Guess the Change: A Minibinder Against a Glycosyltransferase Family 2 Protein

The target is a glycosyltransferase family 2 protein from Mycoplasmopsis bovigenitalium, possibly shown here as a single domain.

Target sequence: MHKFAILIPARNESSVIANLIKSLKCQNYPSDLFDIYVIADNCTDNTKEIADQQGAIVIERNDAQNIGKGYTLDYAIKHINQLRRGGGSYLIH

Starting binder sequence: MEAVIVPFVGEDILSVTYTPKKGKPPEASVELRGPLKKKAKKEEKKLEKEAKKIAKETKGDPSKLFSRTAKALEKYPIEDLFKKNQ

A model of the two together, with the target as the first chain:
């Protein structure tokens, strides 16, 4: 079995993010083998706070110049790699 | 709202992306980035086909979508594919 990161790029998604995290936690997969990351991308609402309250790992990004999923994913992966430094069985490039 | 699954596979990054569509199953795409990409194009395409099937069968239900995707990734272990293509 592999450990997975579920990455949710979210910009001002406060109305839906709690239900998504709850649904992800109800998956038929070992909960210790996946982490839920919410990337609060240029948010102006309380998306970050709600995601944190639901138990997701929140990565905040504020970069008005590098907009798009590619930049958000790259930012999140670098941040996750720093968090997992010295611990994981896999490396994120 | 989009969601990306990233299994950690050595130096490579495999992402499975589900993009919601109004009134339709989510779009599914698979991208492999890193040293395995050129050696595993066939397997990348197979996994993308499977992800599209999962999106249709689950209708994008988050409680089923990602667990089905994780189980499919176990069926197509990227590390073994790298060894198999040597």
């Amino acid at each position: 079995m592999h450990k997975f990161a579920i990455l949710i790029p979210a910009r001002n998604e406060s109305s839906v993010i709690a239900n998504l995290i709850k649904s992800l936690k109800c998956q038929n997969y070992p909960s210790d083998l996946f982490d839920i990351y919410v990337i609060a991308d240029n948010c102006t609402d309380n998306t970050k706070e709600i995601a944190d309250q639901q138990g997701a790992i929140v990565i905040e990004r504020n970069d008005a110049q590098n907009i798009g999923k590619g930049y958000t994913l790259d930012y999140a992966i670098k941040h996750i790699n720093q968090l997992r430094r010295g611990g994981g069985s896999y490396l994120i490039h | 709202m989009e969601a990306v699954i990233v299994p950690f596979v050595g130096e490579d990054i495999l992402s499975v992306t589900y993009t919601p569509k109004k009134g339709k199953p989510p779009e599914a795409s698979v991208e492999l980035r890193g040293p395995l990409k050129k050696k595993a194009k066939k397997e990348e395409k197979k996994l993308e086909k499977e992800a599209k099937k999962i999106a249709k069968e689950t209708k994008g239900d988050p409680s089923k979508l990602f667990s089905r995707t994780a189980k499919a990734l176990e069926k197509y272990p990227i590390e073994d594919l790298f060894k198999k293509n040597q």

Every structure and every verdict below is computed; nothing has been measured in an assay.

The first round pairs E74L with E79S. In the starting binder, Glu74 on helix 2 packs against the target's Met1 and hydrogen-bonds to its Tyr29, while Glu79 on helix 3 only grazes the target's His2. Pick the right word for the double variant's predicted binding: stronger or weaker? Weaker, so the starting design remains the incumbent. The model settles on no reliable position for either new side chain, so the contacts cannot say why.

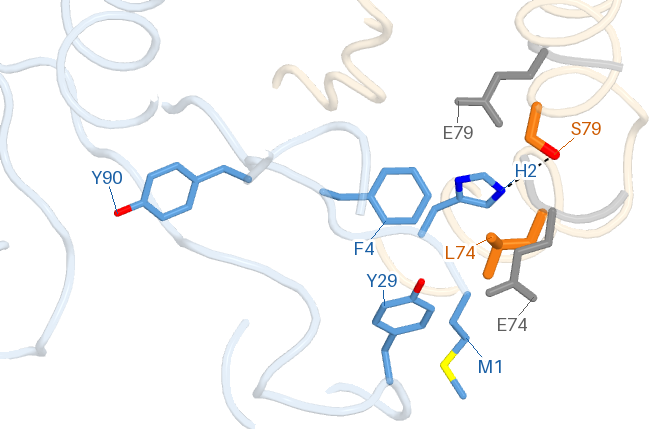
Close-up of E74L and E79S, with the old side chains gray, the new ones orange, and target residues including Met1, His2, Phe4 and Tyr29 blue. The close-ups each come from a single predicted structure, whose polar contacts are dashed; the description keeps to bonds found in a majority of the models.

Next come E2M and A3I, near the start of the binder. Glu2 packs on the target's Lys69 and forms a salt bridge with it; Ala3 makes slight contact with the target's Leu7. Could this pair give the binder a tighter hold on the target? Yes, a far tighter one is predicted, and both mutations are carried forward. Met2 keeps touching Lys69 and adds Pro9, while Ile3 reaches Leu20. Perhaps the extra nonpolar contact outweighs the lost salt bridge, though the round cannot separate the two changes.

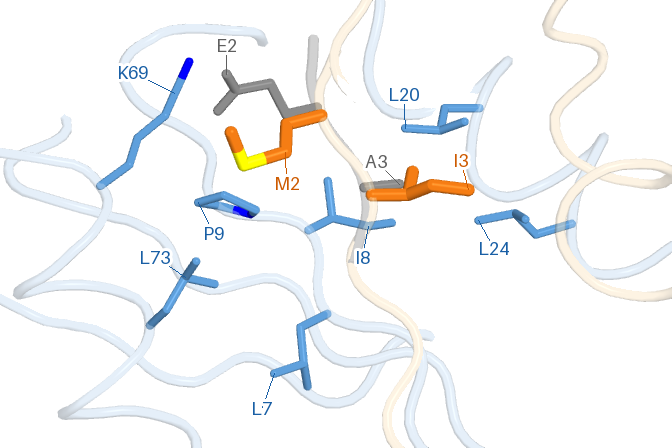
Close-up of E2M and A3I, with target residues including Pro9, Leu20 and Lys69.

Now take A70S with E74A, both on helix 2. Ala70 packs on the target's Phe4 and Tyr29. Glu74 rests on the target's Met1 and His2 and hydrogen-bonds to Tyr29. Were the binder to carry both, how would it fare against the incumbent? Likely on par, so the incumbent stays. Ser70 keeps both of its neighbors, and Ala74 is left with a light touch on His2. The hydrogen bond from Glu74 may therefore be worth little, or its loss may be offset by a new one from the binder's Ser63 to the target's Gln27.

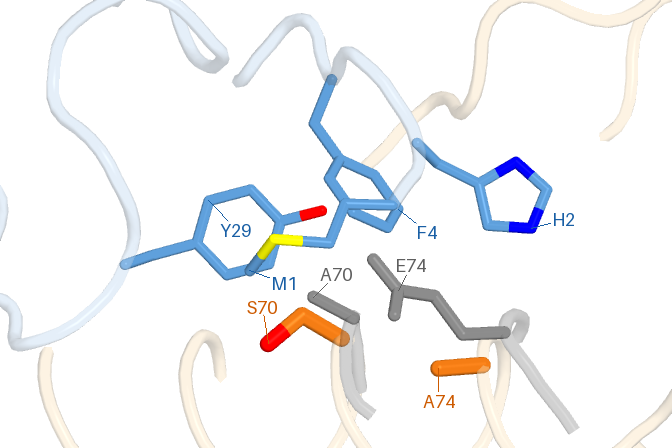
Close-up of A70S and E74A, with the target's Met1, His2, Phe4 and Tyr29.

The next round joins V4A to A70R. Val4 sits on the binder's first strand, pairs backbone to backbone with the target's Leu7, and packs on Leu7 and Leu73. Ala70 still lies against Phe4 and Tyr29. Would this be considered an affinity-maturing change? Yes, it is predicted to mature affinity, and the pair becomes the incumbent. Ala4 keeps the backbone pairing and the Leu73 contact. Arg70 keeps its two aromatic neighbors and adds a hydrogen bond to Gln27, which its longer, polar side chain probably makes possible. Which mutation matters more is not shown.

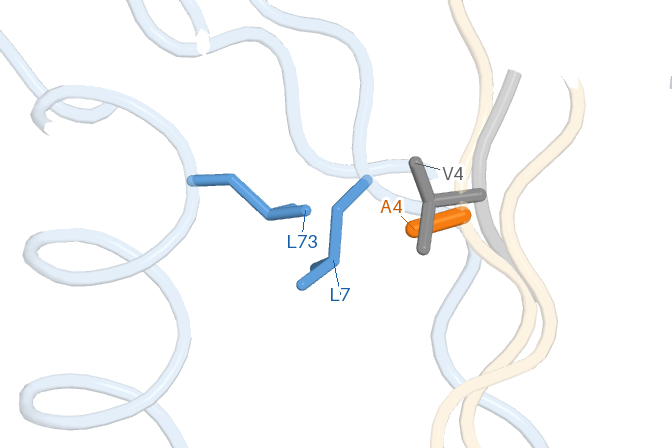
Close-up of V4A, with the target's Leu7 and Leu73.

Assume E11Y and F66Y are introduced. Glu11, in a loop, brushes the target's Arg85; Phe66, on helix 2, packs among Phe4, Ile6, Gln27 and Phe34. Is binding to the target predicted to drop? Yes, by a large margin, and the incumbent stays. Tyr66 touches the same four residues, and Tyr11 makes only light contact with Asn81 and Arg84. Hydrogen bonds to Gln27 and Arg84 disappear elsewhere. One possible reason is that tyrosine's added hydroxyl sits poorly in a mostly nonpolar pocket.

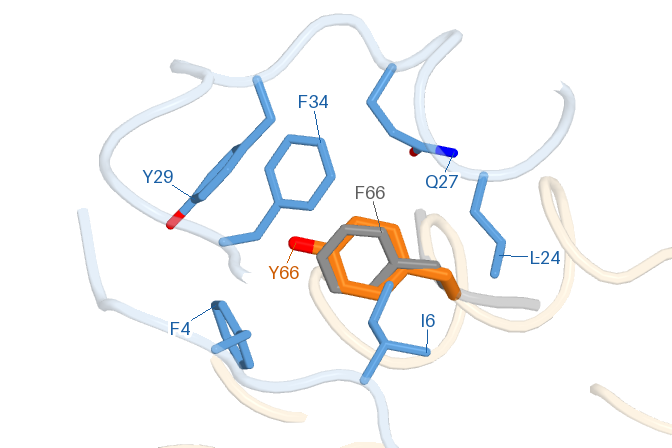
Close-up of F66Y, with target residues including Phe4, Ile6, Gln27 and Phe34.

Another round tries I5L with E11D. Ile5, on the first strand, lightly touches the target's Phe4 and Ala5, and Glu11 grazes Arg85. Would the two make the binder better? Probably not; it looks much worse, and neither is kept. Leu5 now has only a faint contact with Ala5. Asp11 gains a salt bridge with Arg85, yet that evidently does not compensate. The binder's Met1 also loses Ala10 and Val16, and Val9's backbone loses its hydrogen bond to Arg84. These shifts hardly explain so large a fall.

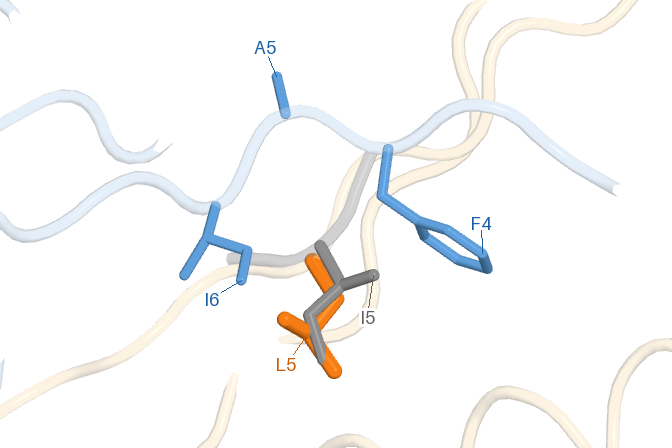
Close-up of I5L, with the target's Phe4, Ala5 and Ile6.

I5L returns, this time beside I78L. Ile5 has the same light contacts as before, and Ile78, on helix 3, has no steady contact with the target. Pick the right word for this variant's predicted binding: stronger or weaker? Much weaker, and the incumbent holds. Leu5 again touches only Ala5, and Leu78 still touches nothing steadily. The shared mutation makes I5L a suspect, though it is never tested alone. Leucine is as nonpolar as isoleucine, so polarity is unlikely to be the cause, and the contacts offer no clear alternative.

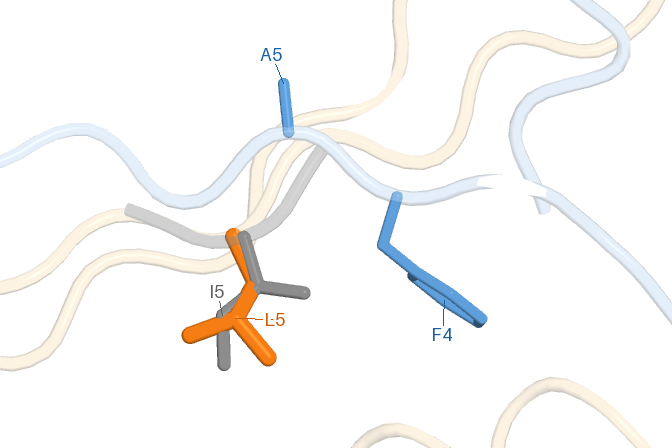
Close-up of I5L, with the target's Phe4 and Ala5.

Consider V6T and R70K. Val6, on the first strand, pairs through its backbone with the target's Ala5 and packs on Leu7; Arg70 packs on Phe4 and Tyr29 and hydrogen-bonds to Gln27. Could these give the binder a tighter hold? No, a far looser one is predicted, and the incumbent stays. Thr6 keeps the backbone pairing but loses Leu7, while Lys70 keeps its packing but loses Gln27. Threonine's greater polarity may suit the spot beside Leu7 less well, though the lysine could share the blame.

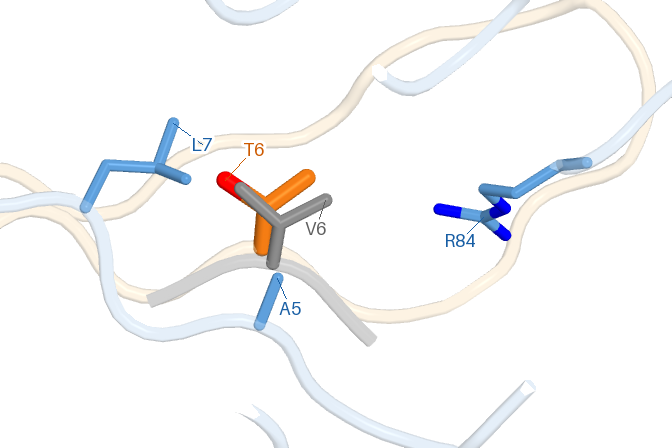
Close-up of V6T, with the target's Ala5, Leu7 and Arg84.

The following round is M2L with S67N. Met2 packs on the target's Pro9 and Lys69, and Ser67, on helix 2, barely meets Gln27. Were the binder to carry both, how would it fare against the incumbent? Likely worse, so neither is adopted. Leu2 keeps its neighbors and even adds Leu73, while Asn67 changes little. The direct contacts do not explain the result; the loss of hydrogen bonds from Ser63 and Arg70 to Gln27 may contribute.

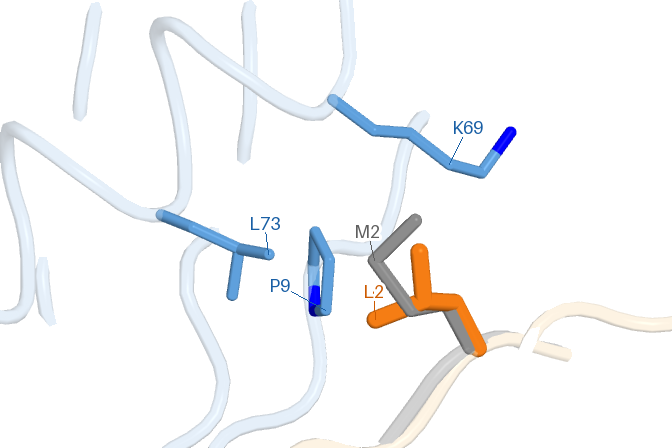
Close-up of M2L, with the target's Pro9, Lys69 and Leu73.

Next, M1K joins F66V. The binder's Met1 packs on the target's Ala10, Glu13, Val16, Ile17 and Leu20, and Phe66 fills its place among Phe4, Ile6, Gln27 and Phe34. Would this be considered an affinity-maturing change? No, it is predicted to erode affinity badly, and the incumbent remains. Lys1 gains a salt bridge with Glu13 but gives up its nonpolar neighbors. Val66 keeps only Ile6 and Gln27. Both positions lose nonpolar contact, a plausible cause, but their shares cannot be told apart.

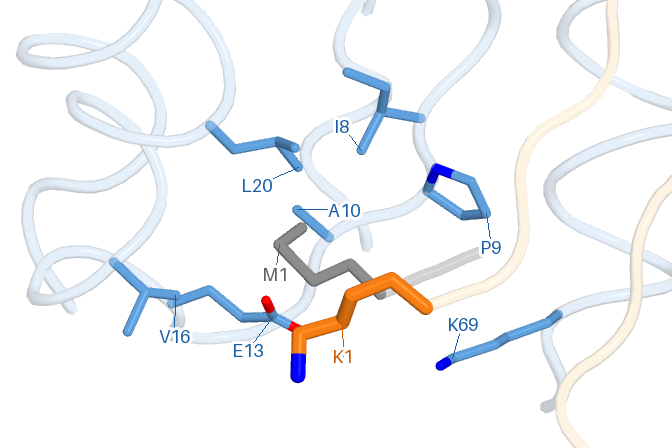
Close-up of M1K, with target residues including Ala10, Glu13, Val16 and Leu20.

Assume V6A and E79D are introduced. Val6 pairs with Ala5 and packs on Leu7, and Glu79 lightly touches the target's His2. Is binding predicted to drop? Yes, it is predicted to drop, and the incumbent stays. Ala6 keeps the backbone pairing but no longer packs on Leu7, probably because it is too small. Asp79 actually gains a hydrogen bond to His2, so its own contacts give no sign of harm.

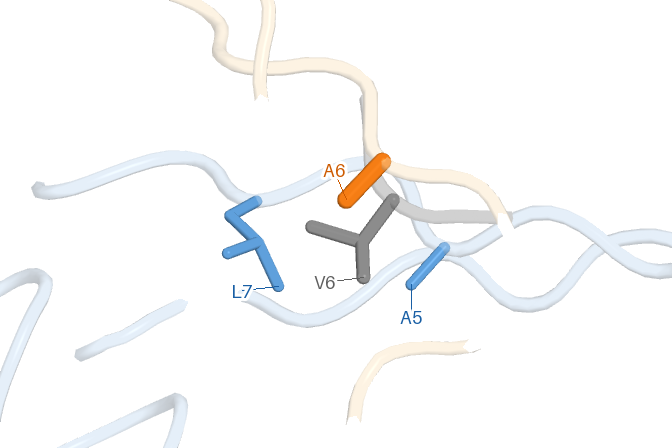
Close-up of V6A, with the target's Ala5 and Leu7.

E79D comes back with F8L. Phe8, on the first strand, pairs through its backbone with the target's Lys3 and packs on Lys3, Ala5, Ile80 and Arg84; Glu79 again grazes His2. Would this pair make the binder better? Probably not; it looks unchanged, and the incumbent is kept. Leu8 retains the pairing and most of the packing, trading Ile80 for Phe4, while Asp79 still only grazes His2. Leucine's nonpolar bulk seems enough here.

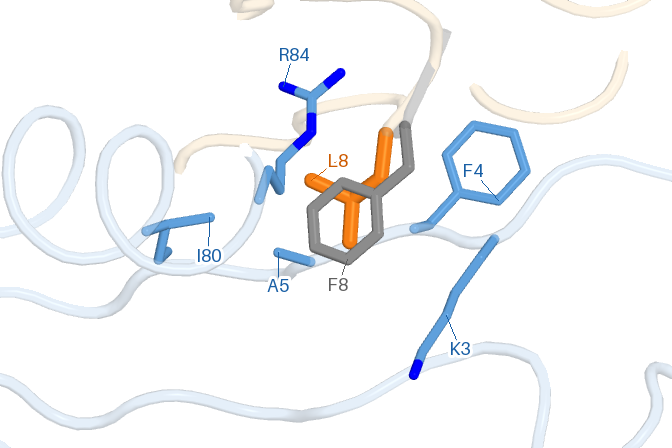
Close-up of F8L, with the target's Lys3, Phe4, Ala5, Ile80 and Arg84.

Now V9E meets R70M. Val9, at the end of the first strand, packs on His2, and its backbone hydrogen-bonds to Arg84; Arg70 packs on Phe4 and Tyr29 and hydrogen-bonds to Gln27. Pick the right word for the predicted binding: stronger or weaker? Much weaker, and the incumbent stands. Glu9 only grazes Arg84. Met70 adds Phe34 but loses the bond to Gln27. Backbone hydrogen bonds from Phe8 and Gly10 vanish too. Putting a charge in place of a nonpolar side chain at position 9 may be what disturbs this edge.

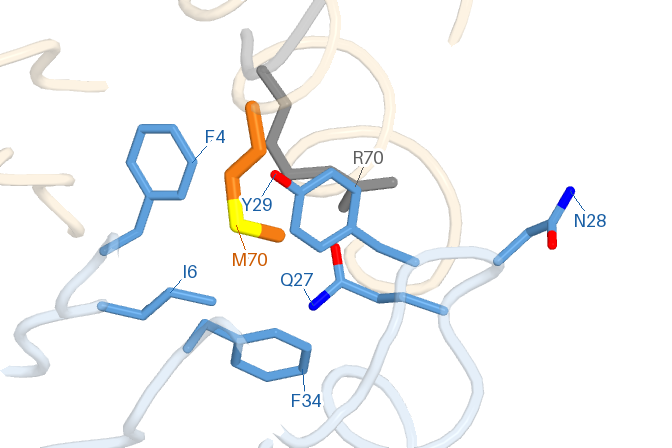
Close-up of R70M, with target residues including Phe4, Gln27, Tyr29 and Phe34.

V9E is tried again, with P62L. Val9 has the contacts just described, and Pro62, on helix 2, packs on the target's Leu20 and Leu24. Could the pair give a tighter hold? No, a far looser one is predicted, and the incumbent stays. Glu9 touches His2 and Arg84 only faintly, and Leu62 keeps Leu20 but loses Leu24. A second steep fall with V9E strengthens the suspicion about its charge, without clearing P62L.

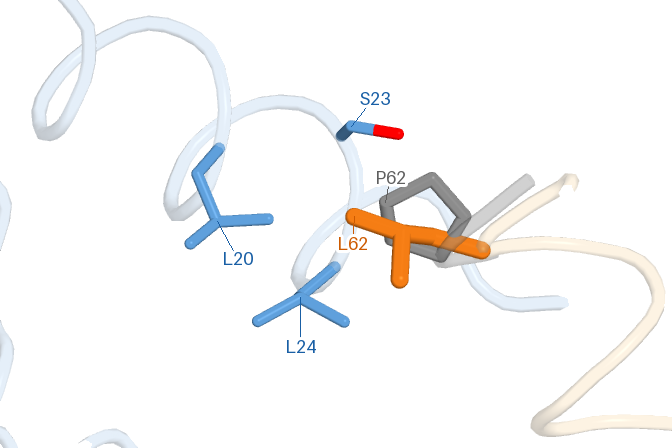
Close-up of P62L, with the target's Leu20, Ser23 and Leu24.

Next are I3Q and P7R, both on the first strand. Ile3 spreads slight contacts over the target's Ile6, Leu7, Ile8, Leu20 and Leu24, while Pro7 packs on Phe4. Were the binder to carry both, how would it fare against the incumbent? Likely better, and the pair is carried forward. Gln3 packs more firmly on Ile6 and Ile8. Arg7 keeps Phe4 and adds both packing and a hydrogen bond to His2, a likely benefit of its long, polar side chain. The gain still belongs to the pair.

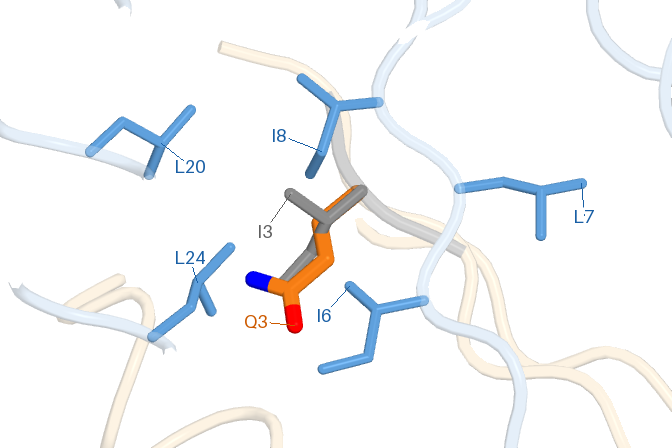
Close-up of I3Q, with the target's Ile6, Leu7, Ile8, Leu20 and Leu24.

The next round sets V9K beside E79A. Val9 now only grazes Arg84, and Glu79 hydrogen-bonds to His2. Would this be considered an affinity-maturing change? No, it is predicted to erode affinity severely, and the incumbent stays. Lys9 has no steady contact, and Ala79 is reduced to a light touch on His2. Charge of either sign at position 9 now accompanies a steep fall, though losing Glu79's hydrogen bond may add to this one.

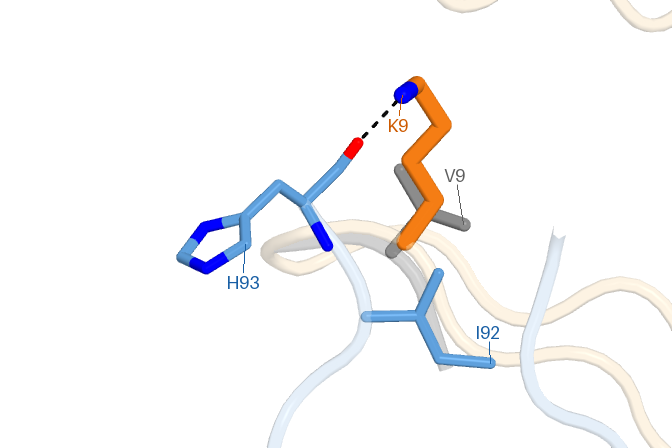
Close-up of V9K, with the target's Ile92 and His93.

That was the last round. The overall best is the design that gained I3Q and P7R, predicted to bind far better than the starting one. It differs from the start by E2M, A3Q, V4A, P7R and A70R.

Final binder sequence: MMQAIVRFVGEDILSVTYTPKKGKPPEASVELRGPLKKKAKKEEKKLEKEAKKIAKETKGDPSKLFSRTRKALEKYPIEDLFKKNQ

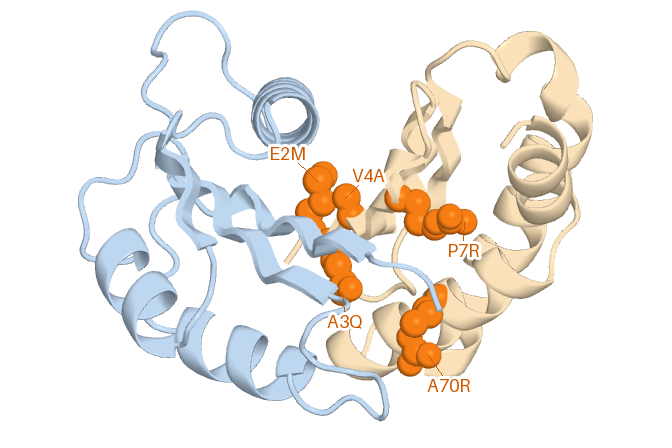
The whole final complex, with the target pale blue, the binder pale orange, and the side chains that differ from the start shown as orange spheres.

What does this target want from a binder? The predictions favor a first strand that pairs with the target's Leu7 and Ala5 through the backbones of positions 4 and 6. Alanine suffices at 4, while 6 seems to want valine, large and nonpolar enough to reach Leu7. Position 5 appears to prefer isoleucine, for reasons the contacts leave open. Position 8 accepts phenylalanine or leucine. Position 9 should probably stay uncharged. Methionines at 1 and 2 suit the nonpolar surface around Ile17, Leu20, Pro9 and Leu73, whereas position 3 works with isoleucine or glutamine. On helix 2, Phe66 looks best left alone: both a more polar and a smaller replacement came with large predicted losses. Arginine at 7, near His2 and Phe4, and at 70, near Phe4 and Tyr29, appears in the improved designs. Because mutations came in pairs, these are leanings rather than proofs. The main things to avoid are charge at position 9, shrinking or adding polarity at 6 and 66, and counting on a new salt bridge to repay lost nonpolar contact.